The target was the sporulation protein YabP from Oscillospiraceae: MNENNIQTKPHNVIIDNRRKMELTGVRDVSGFDEQTVSLITEMGGLVIKGTGLHITRLSLDTGDVTVEGNVNAMQYTTAGTPSKGIVSKLFR

The starting binder was a nanobody, numbered sequentially along its chain: QVQLVESGGGSVQPGGSLRLSCVVSGYTDSVEYTGWFRQVPGKGLEWVSGIMRSSGSTYYADSVKGRFTISQDNAKNTVYLQMNSLKPEDTAMYYCAAIARDIETRRFYMYWGKGTQVTVSS

A model of the two together, with the target as the first chain:
Amino acid sequence: MNENNIQTKPHNVIIDNRRKMELTGVRDVSGFDEQTVSLITEMGGLVIKGTGLHITRLSLDTGDVTVEGNVNAMQYTTAGTPSKGIVSKLFR
Amino acid sequence: QVQLVESGGGSVQPGGSLRLSCVVSGYTDSVEYTGWFRQVPGKGLEWVSGIMRSSGSTYYADSVKGRFTISQDNAKNTVYLQMNSLKPEDTAMYYCAAIARDIETRRFYMYWGKGTQVTVSS
């Protein structure tokens, strides 16, 4: 029988001096570079903006991620789903 | 699927130097970031240094800034850690790890080497 039917890991974020973010409840990393880290969390999409950003811990089995660098902003978004109305507008 | 093999560890007196190498194989174009980590037995892993593959930007833990230098040679798929002015507290098993996008799932994973021992003792 399926014994893994509930994943209820809490999503927490600890920000230490805007230089280190320790996150739990992370399901996936959708992208990163030195200015942007994009995550899919148990509480939705999360975009972290800053400079010199890099990942110093990535354990998606436990849902733990640590980001270091200079953190300028964080914003929760709708995770991972492009809007079909918006995406169908083409730009050239 | 990325594999990593460290080398270059050994024993050195305080103040000495060592150069670690991490050879990355498999689907190496998927690697975004390579880092060095260390572990003293009975303690957790400590991040030491990292390098972004495409930009070449480097990052260091405060405990090693000014003493350690990370670099890469992408033609050889190798990342180096030059460790100077070594101290007894730098004694640890050193691991390289890479964050890469898996080609089948398109998810990022962290891939680990088996480690190389560094011992700094008088």

Every structure and outcome here came from computation, and none from experiment.

With Y33->R in CDR1, the binder was predicted to hold the target far less firmly. The binder's Y33 had rested against F32 and H54, two strand residues of the target, and with arginine the complex had no reliable arrangement. A long, positive side chain probably fitted poorly beside those rings. The starting design remained the parent, the best design so far.

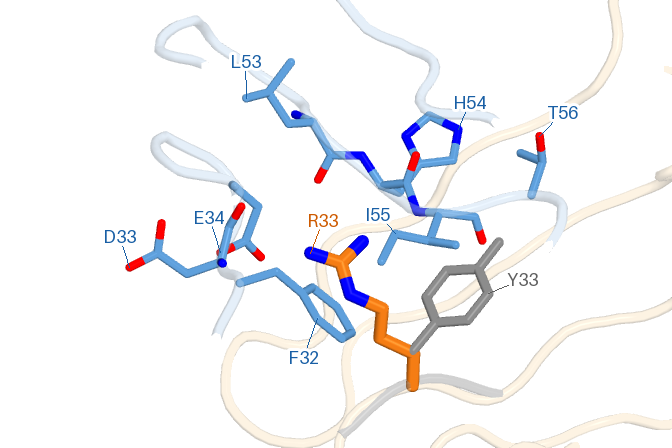
Y33->R is overlaid on the parent's pose, with the old side chain gray, the new one orange, and target residues including F32 and H54 blue. Each close-up shows one of several predicted models, with close polar atoms joined by dashes; a bond that most other predictions lack is treated as absent in the text.

When Y59->M + F108->D was applied, predicted binding went down sharply. In the parent, Y59 of CDR2 lay against target G52 and H54, while F108 of CDR3 covered target V29 and F32. The variant found no settled position. Putting a charge on that greasy patch may have been costly, but either substitution could have done the damage.

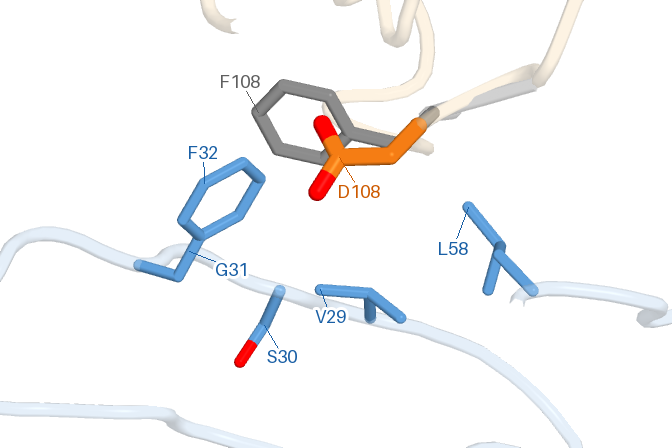
F108->D is overlaid on the parent's pose near target V29 and F32.

Following Y33->V, the target was expected to be bound far worse than by the parent, and the binder's placement became uncertain. Valine is hydrophobic, but it was presumably too short to reach across target F32 and H54 as tyrosine had.

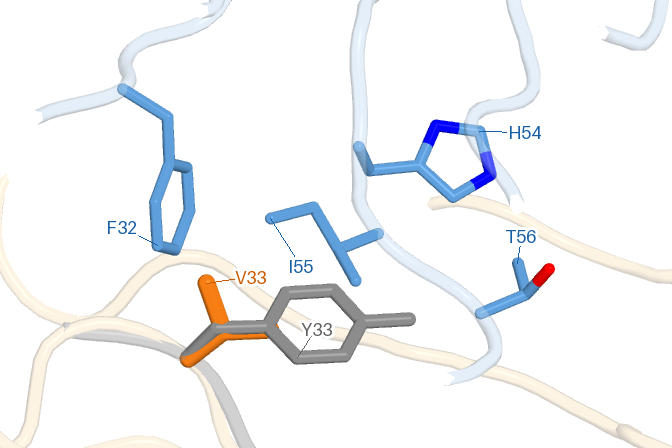
Y33->V is overlaid on the parent's pose beside target F32 and H54.

Relative to the parent, E32->A + Y33->E seemed to favor complex formation in the model. The binder's A32 still touched target F32, as glutamate had. Its new E33 also touched that ring, gave up target H54, and hydrogen-bonded to the backbone of target I55. An exposed backbone amide on a strand suits a carboxylate, which may explain the gain, although the two substitutions were not separated. Both went into the new parent.

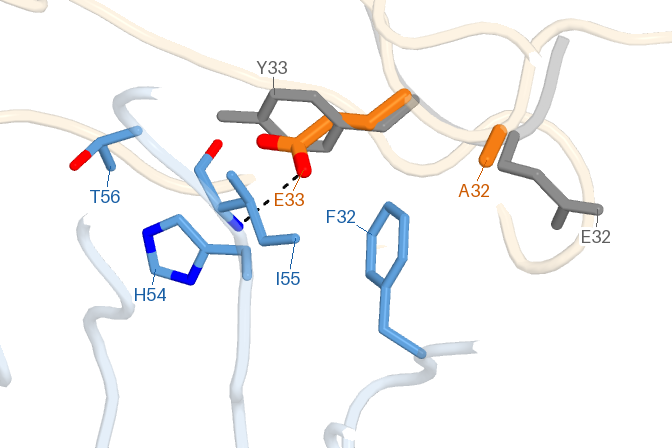
E32->A + Y33->E is shown with target F32, H54 and I55.

With R101->F + Y109->F in CDR3, the modelled binder held the target far less firmly. The parent's R101 had hydrogen-bonded to the backbone of target S30, and its Y109 had only grazed target L58. Phenylalanine's side chain cannot form such a bond, but with two changes and no dependable structure, the cause stayed open.

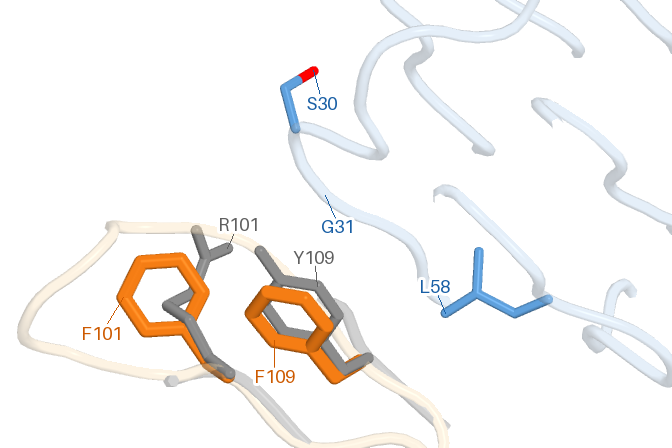
R101->F + Y109->F is overlaid on the parent's pose near target S30 and L58.

When E33->T was applied, computed binding went down. Threonine kept the contact with target F32 but lost the bond to the target's I55 backbone, and the binder's framework residue F37 came away from target T56. This suggested that glutamate's reach to the strand was useful.

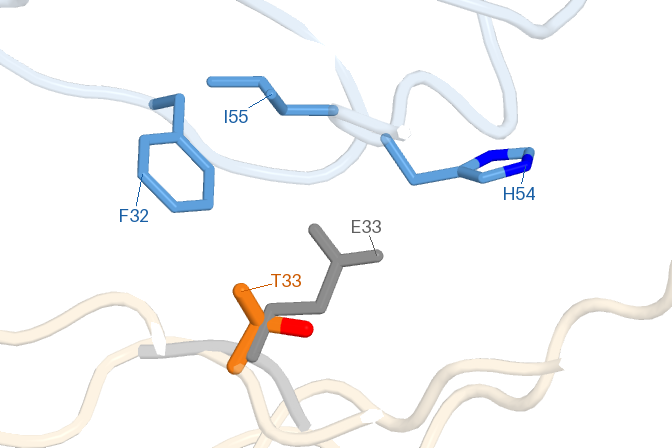
E33->T is shown with target F32, H54 and I55.

Following Y59->K, the target was predicted to be bound worse than by the parent. Lysine stayed on target H54 but traded target G52 for E68. The binder's E33 and M52 gained contacts with that histidine, while its W47 lost one. Apparently this rearrangement did not make up for a flat ring lying across the target's loop and adjoining strand.

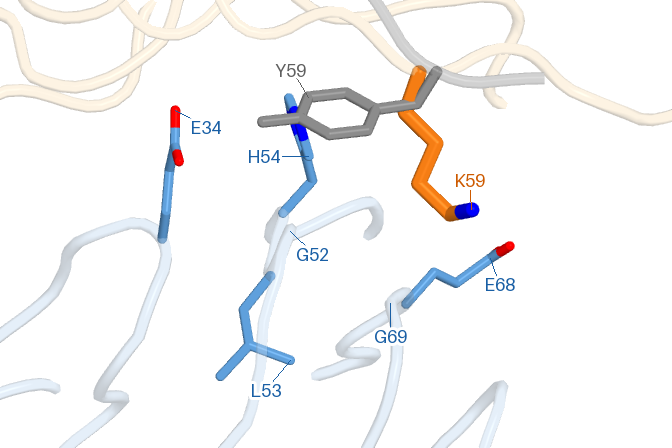
Y59->K is shown with target G52, H54 and E68.

Relative to the parent, S55->N + R107->K seemed to strongly disfavor the modelled complex. In CDR2, asparagine preserved serine's hydrogen bond to target E34. In CDR3, lysine touched target D28 but lacked arginine's salt bridge. Arginine's forked tip pairs well with a carboxylate, so that loss was a plausible cause, though it was not tested alone.

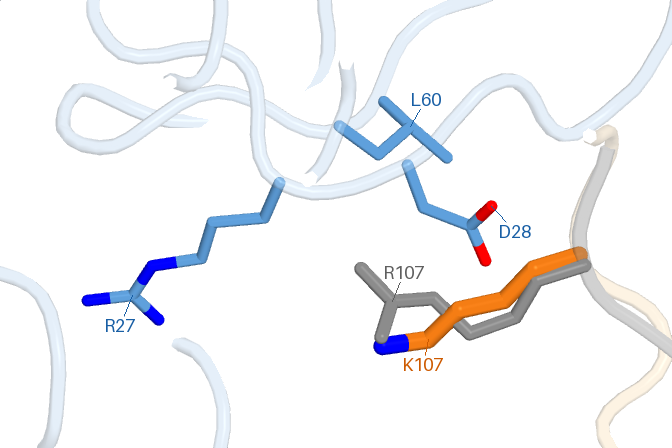
R107->K is shown with target R27, D28 and L60.

With F108->E + M110->L, the binder was expected to hold the target far less firmly. The parent's F108 and M110 had covered a hydrophobic stretch made of target V29, F32 and L58, and the variant could not be placed with confidence. Once again an acid had replaced the ring, a likely mismatch, although the shorter, branched leucine may have contributed.

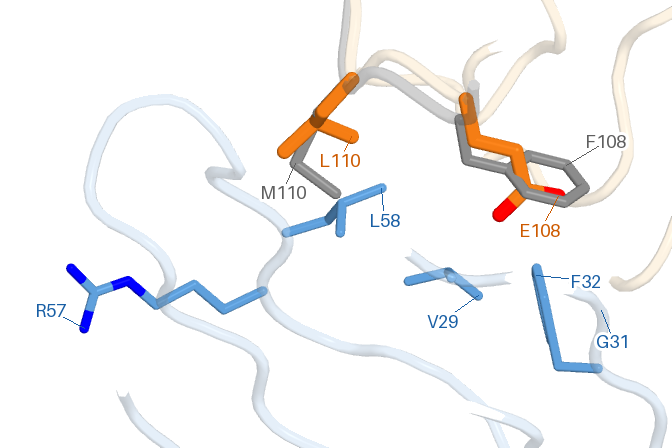
F108->E + M110->L is overlaid on the parent's pose near target V29, F32 and L58.

When Y59->N + R101->L was applied, predicted binding fell steeply. The substitutions removed the ring lying on target G52 and H54, along with the hydrogen-bond donor to target S30. No clear binding mode remained to show which mattered more.

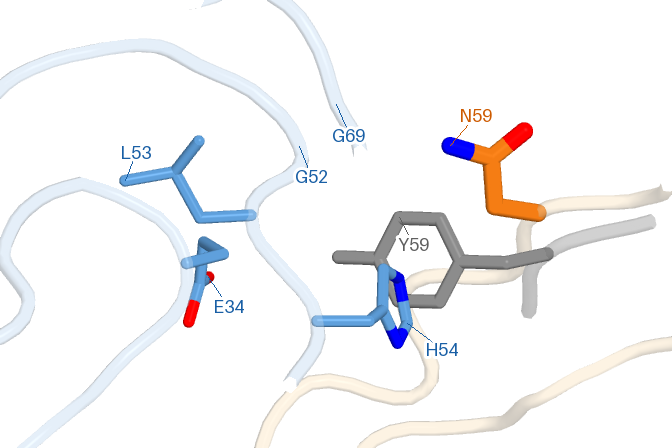
Y59->N is shown with target E34, G52 and H54.

Following Y59->T, the target was bound far worse than by the parent in the computation, and no convincing complex emerged. This time position 59 of the binder had changed alone. Threonine offered a hydroxyl too, so it was probably tyrosine's length and broad face against target G52 and H54 that counted.

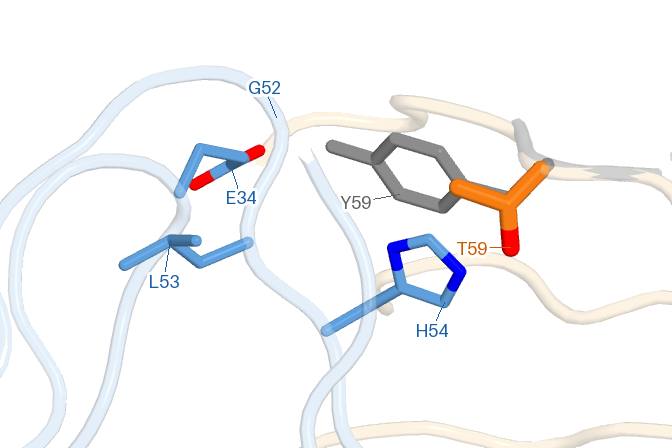
Y59->T is overlaid on the parent's pose beside target G52 and H54.

Relative to the parent, R101->T was predicted to strongly disfavor complex formation. Where arginine had reached the backbone of target S30, threonine made no lasting contact with the target. Arginine thus seemed important in this parent, whether through that bond, its charge or its influence on the shape of CDR3.

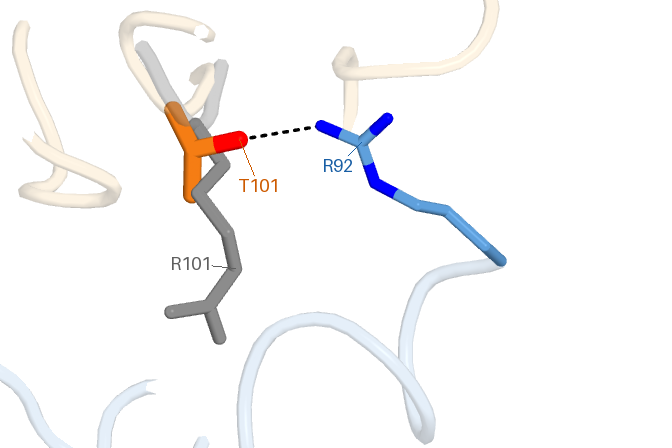
R101->T is shown near target R92, with the parent overlaid on the variant's pose.

With S55->I + S57->E, the binder's predicted hold on the target was far weaker, and its position was poorly defined. Both CDR2 serines had hydrogen-bonded to E34 in a target loop. Isoleucine's side chain cannot do so, and glutamate would bring one negative charge toward another, so lost bonds and repulsion may both have played a part.

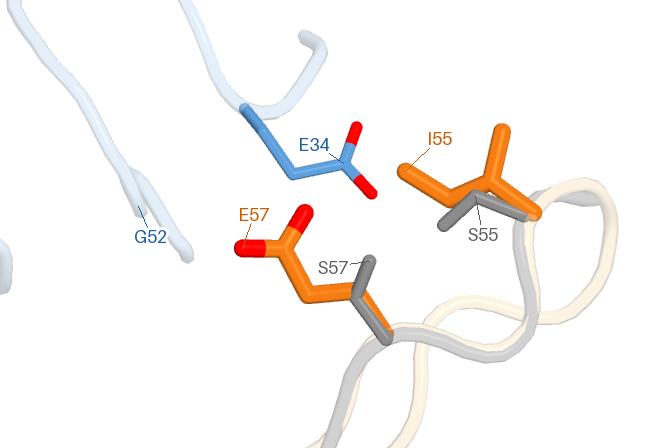
S55->I + S57->E is overlaid on the parent's pose near target E34 and G52.

When S57->T + Y59->R was applied, modelled binding dropped a long way. Threonine retained a hydroxyl, but the structure was too uncertain to say whether it still reached target E34. Losing the ring over target G52 and H54 was the likelier culprit, given the single substitutions at binder position 59.

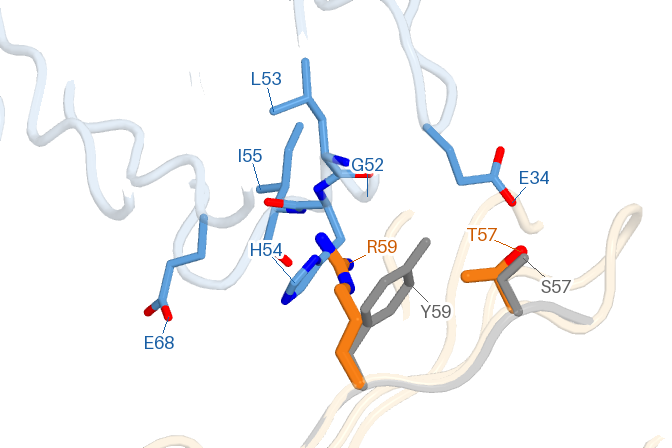
S57->T + Y59->R is overlaid on the parent's pose near target E34, G52 and H54.

Following M52->Y in CDR2, the target was predicted to be bound better than by the parent. Methionine had touched target F32, D33 and E34. Tyrosine kept those contacts, extended to target L53 and H54, and hydrogen-bonded to the backbones of target D33 and L53. Its ring appeared to bridge two stretches of the target chain, and this variant became the parent.

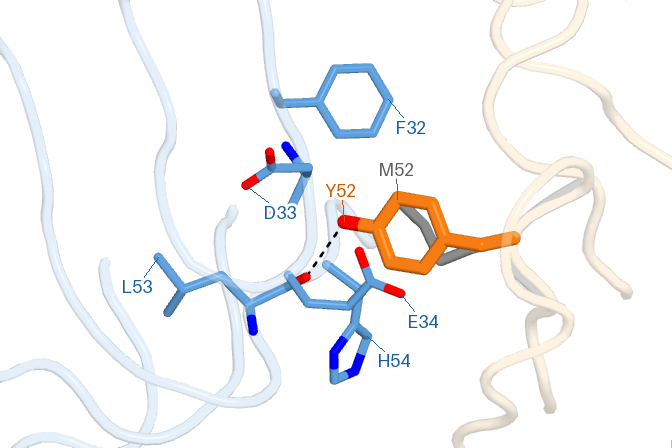
M52->Y is shown with target F32, D33, E34, L53 and H54.

Relative to that parent, Y52->R seemed to disfavor the computed complex. Arginine formed a salt bridge with target E34 and bonded to the backbone of target F32, but it lost tyrosine's hydrogen bonds and no longer reached target L53 or H54. Pairing charges was apparently worth less here than filling the space with a ring.

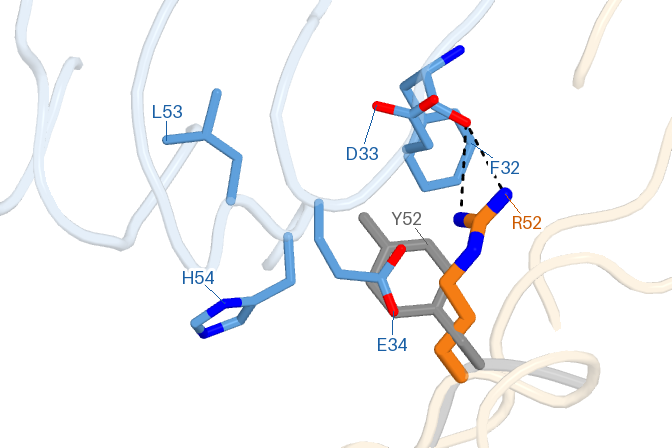
Y52->R is shown with target F32, E34, L53 and H54.

With A32->G + Y52->S, the binder was expected to grip the target far less firmly, and it had no trustworthy placement. Glycine removed the methyl group touching target F32, while serine was probably too small to span from target D33 to H54. Either loss of packing, or a floppier CDR1, could have been responsible.

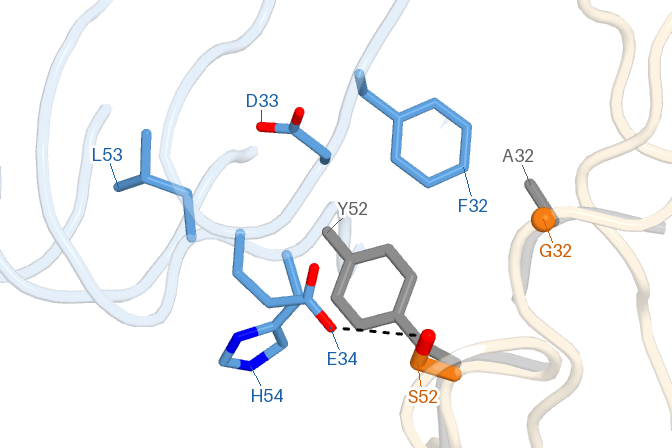
A32->G + Y52->S is shown with target F32, D33 and H54.

When Y52->F + S55->R was applied, predicted binding went up. Phenylalanine stayed against target F32, D33, E34 and H54, without tyrosine's backbone bonds or its contact with target L53. Arginine only brushed target E34 and Q35, giving up serine's hydrogen bond.

Elsewhere, the binder's Y59 gained a hydrogen bond to target E34, its R107 settled against target S30, and its F108 made a backbone-to-backbone bond with target V29. Meanwhile, its S57 lost packing against target E34, and its R101 and R107 lost their bonds to the backbones of target S30 and R27, respectively. The gain may have come from this resettling, and neither substitution could be credited alone. Both were kept.

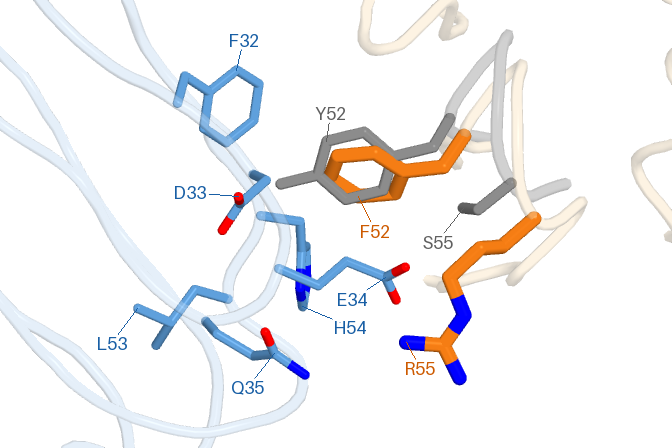
Y52->F + S55->R is shown with target F32, D33, E34, Q35 and H54.

The best design overall therefore carried E32->A + Y33->E + M52->F + S55->R. It had a confidently modelled interface and was predicted to bind far better than the starting nanobody.

Its sequence was: QVQLVESGGGSVQPGGSLRLSCVVSGYTDSVAETGWFRQVPGKGLEWVSGIFRSRGSTYYADSVKGRFTISQDNAKNTVYLQMNSLKPEDTAMYYCAAIARDIETRRFYMYWGKGTQVTVSS

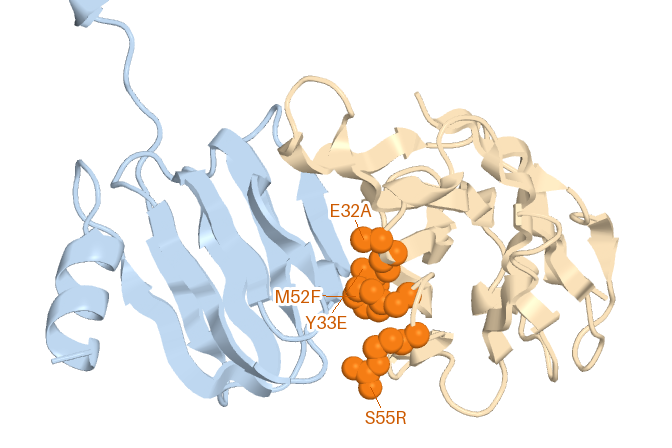
The whole final complex is shown with the target pale blue, the binder pale orange, and the side chains that differ from the start as orange spheres.

So what did this target want from a binder? The predictions favored covering target F32 and its hydrophobic neighbors V29, I55 and L58, a job shared by the binder's A32, I99, F108 and M110. The framework's F37 and W47 lay against target T56, and the binder's Y109 met target L60.

They also favored aromatic rings beside target H54. Binder position 59 did best with tyrosine, and position 52 with tyrosine or phenylalanine, whose ring seemed to matter more than the hydroxyl. Around this core, the favored polar residues were E33 for the target's I55 backbone, S57 for target E34, and R107 for target D28. The binder's R101 was worth keeping too, although the final contacts did not explain why, while its position 55 could do without a hydrogen bond.

The predictions went against arginine, valine or threonine at binder position 33, arginine at 52, and every replacement tried at 59 or 101. On the weaker evidence of paired substitutions, they also discouraged acids at 57 or 108, lysine at 107, and shrinking positions 32 and 52 to glycine and serine.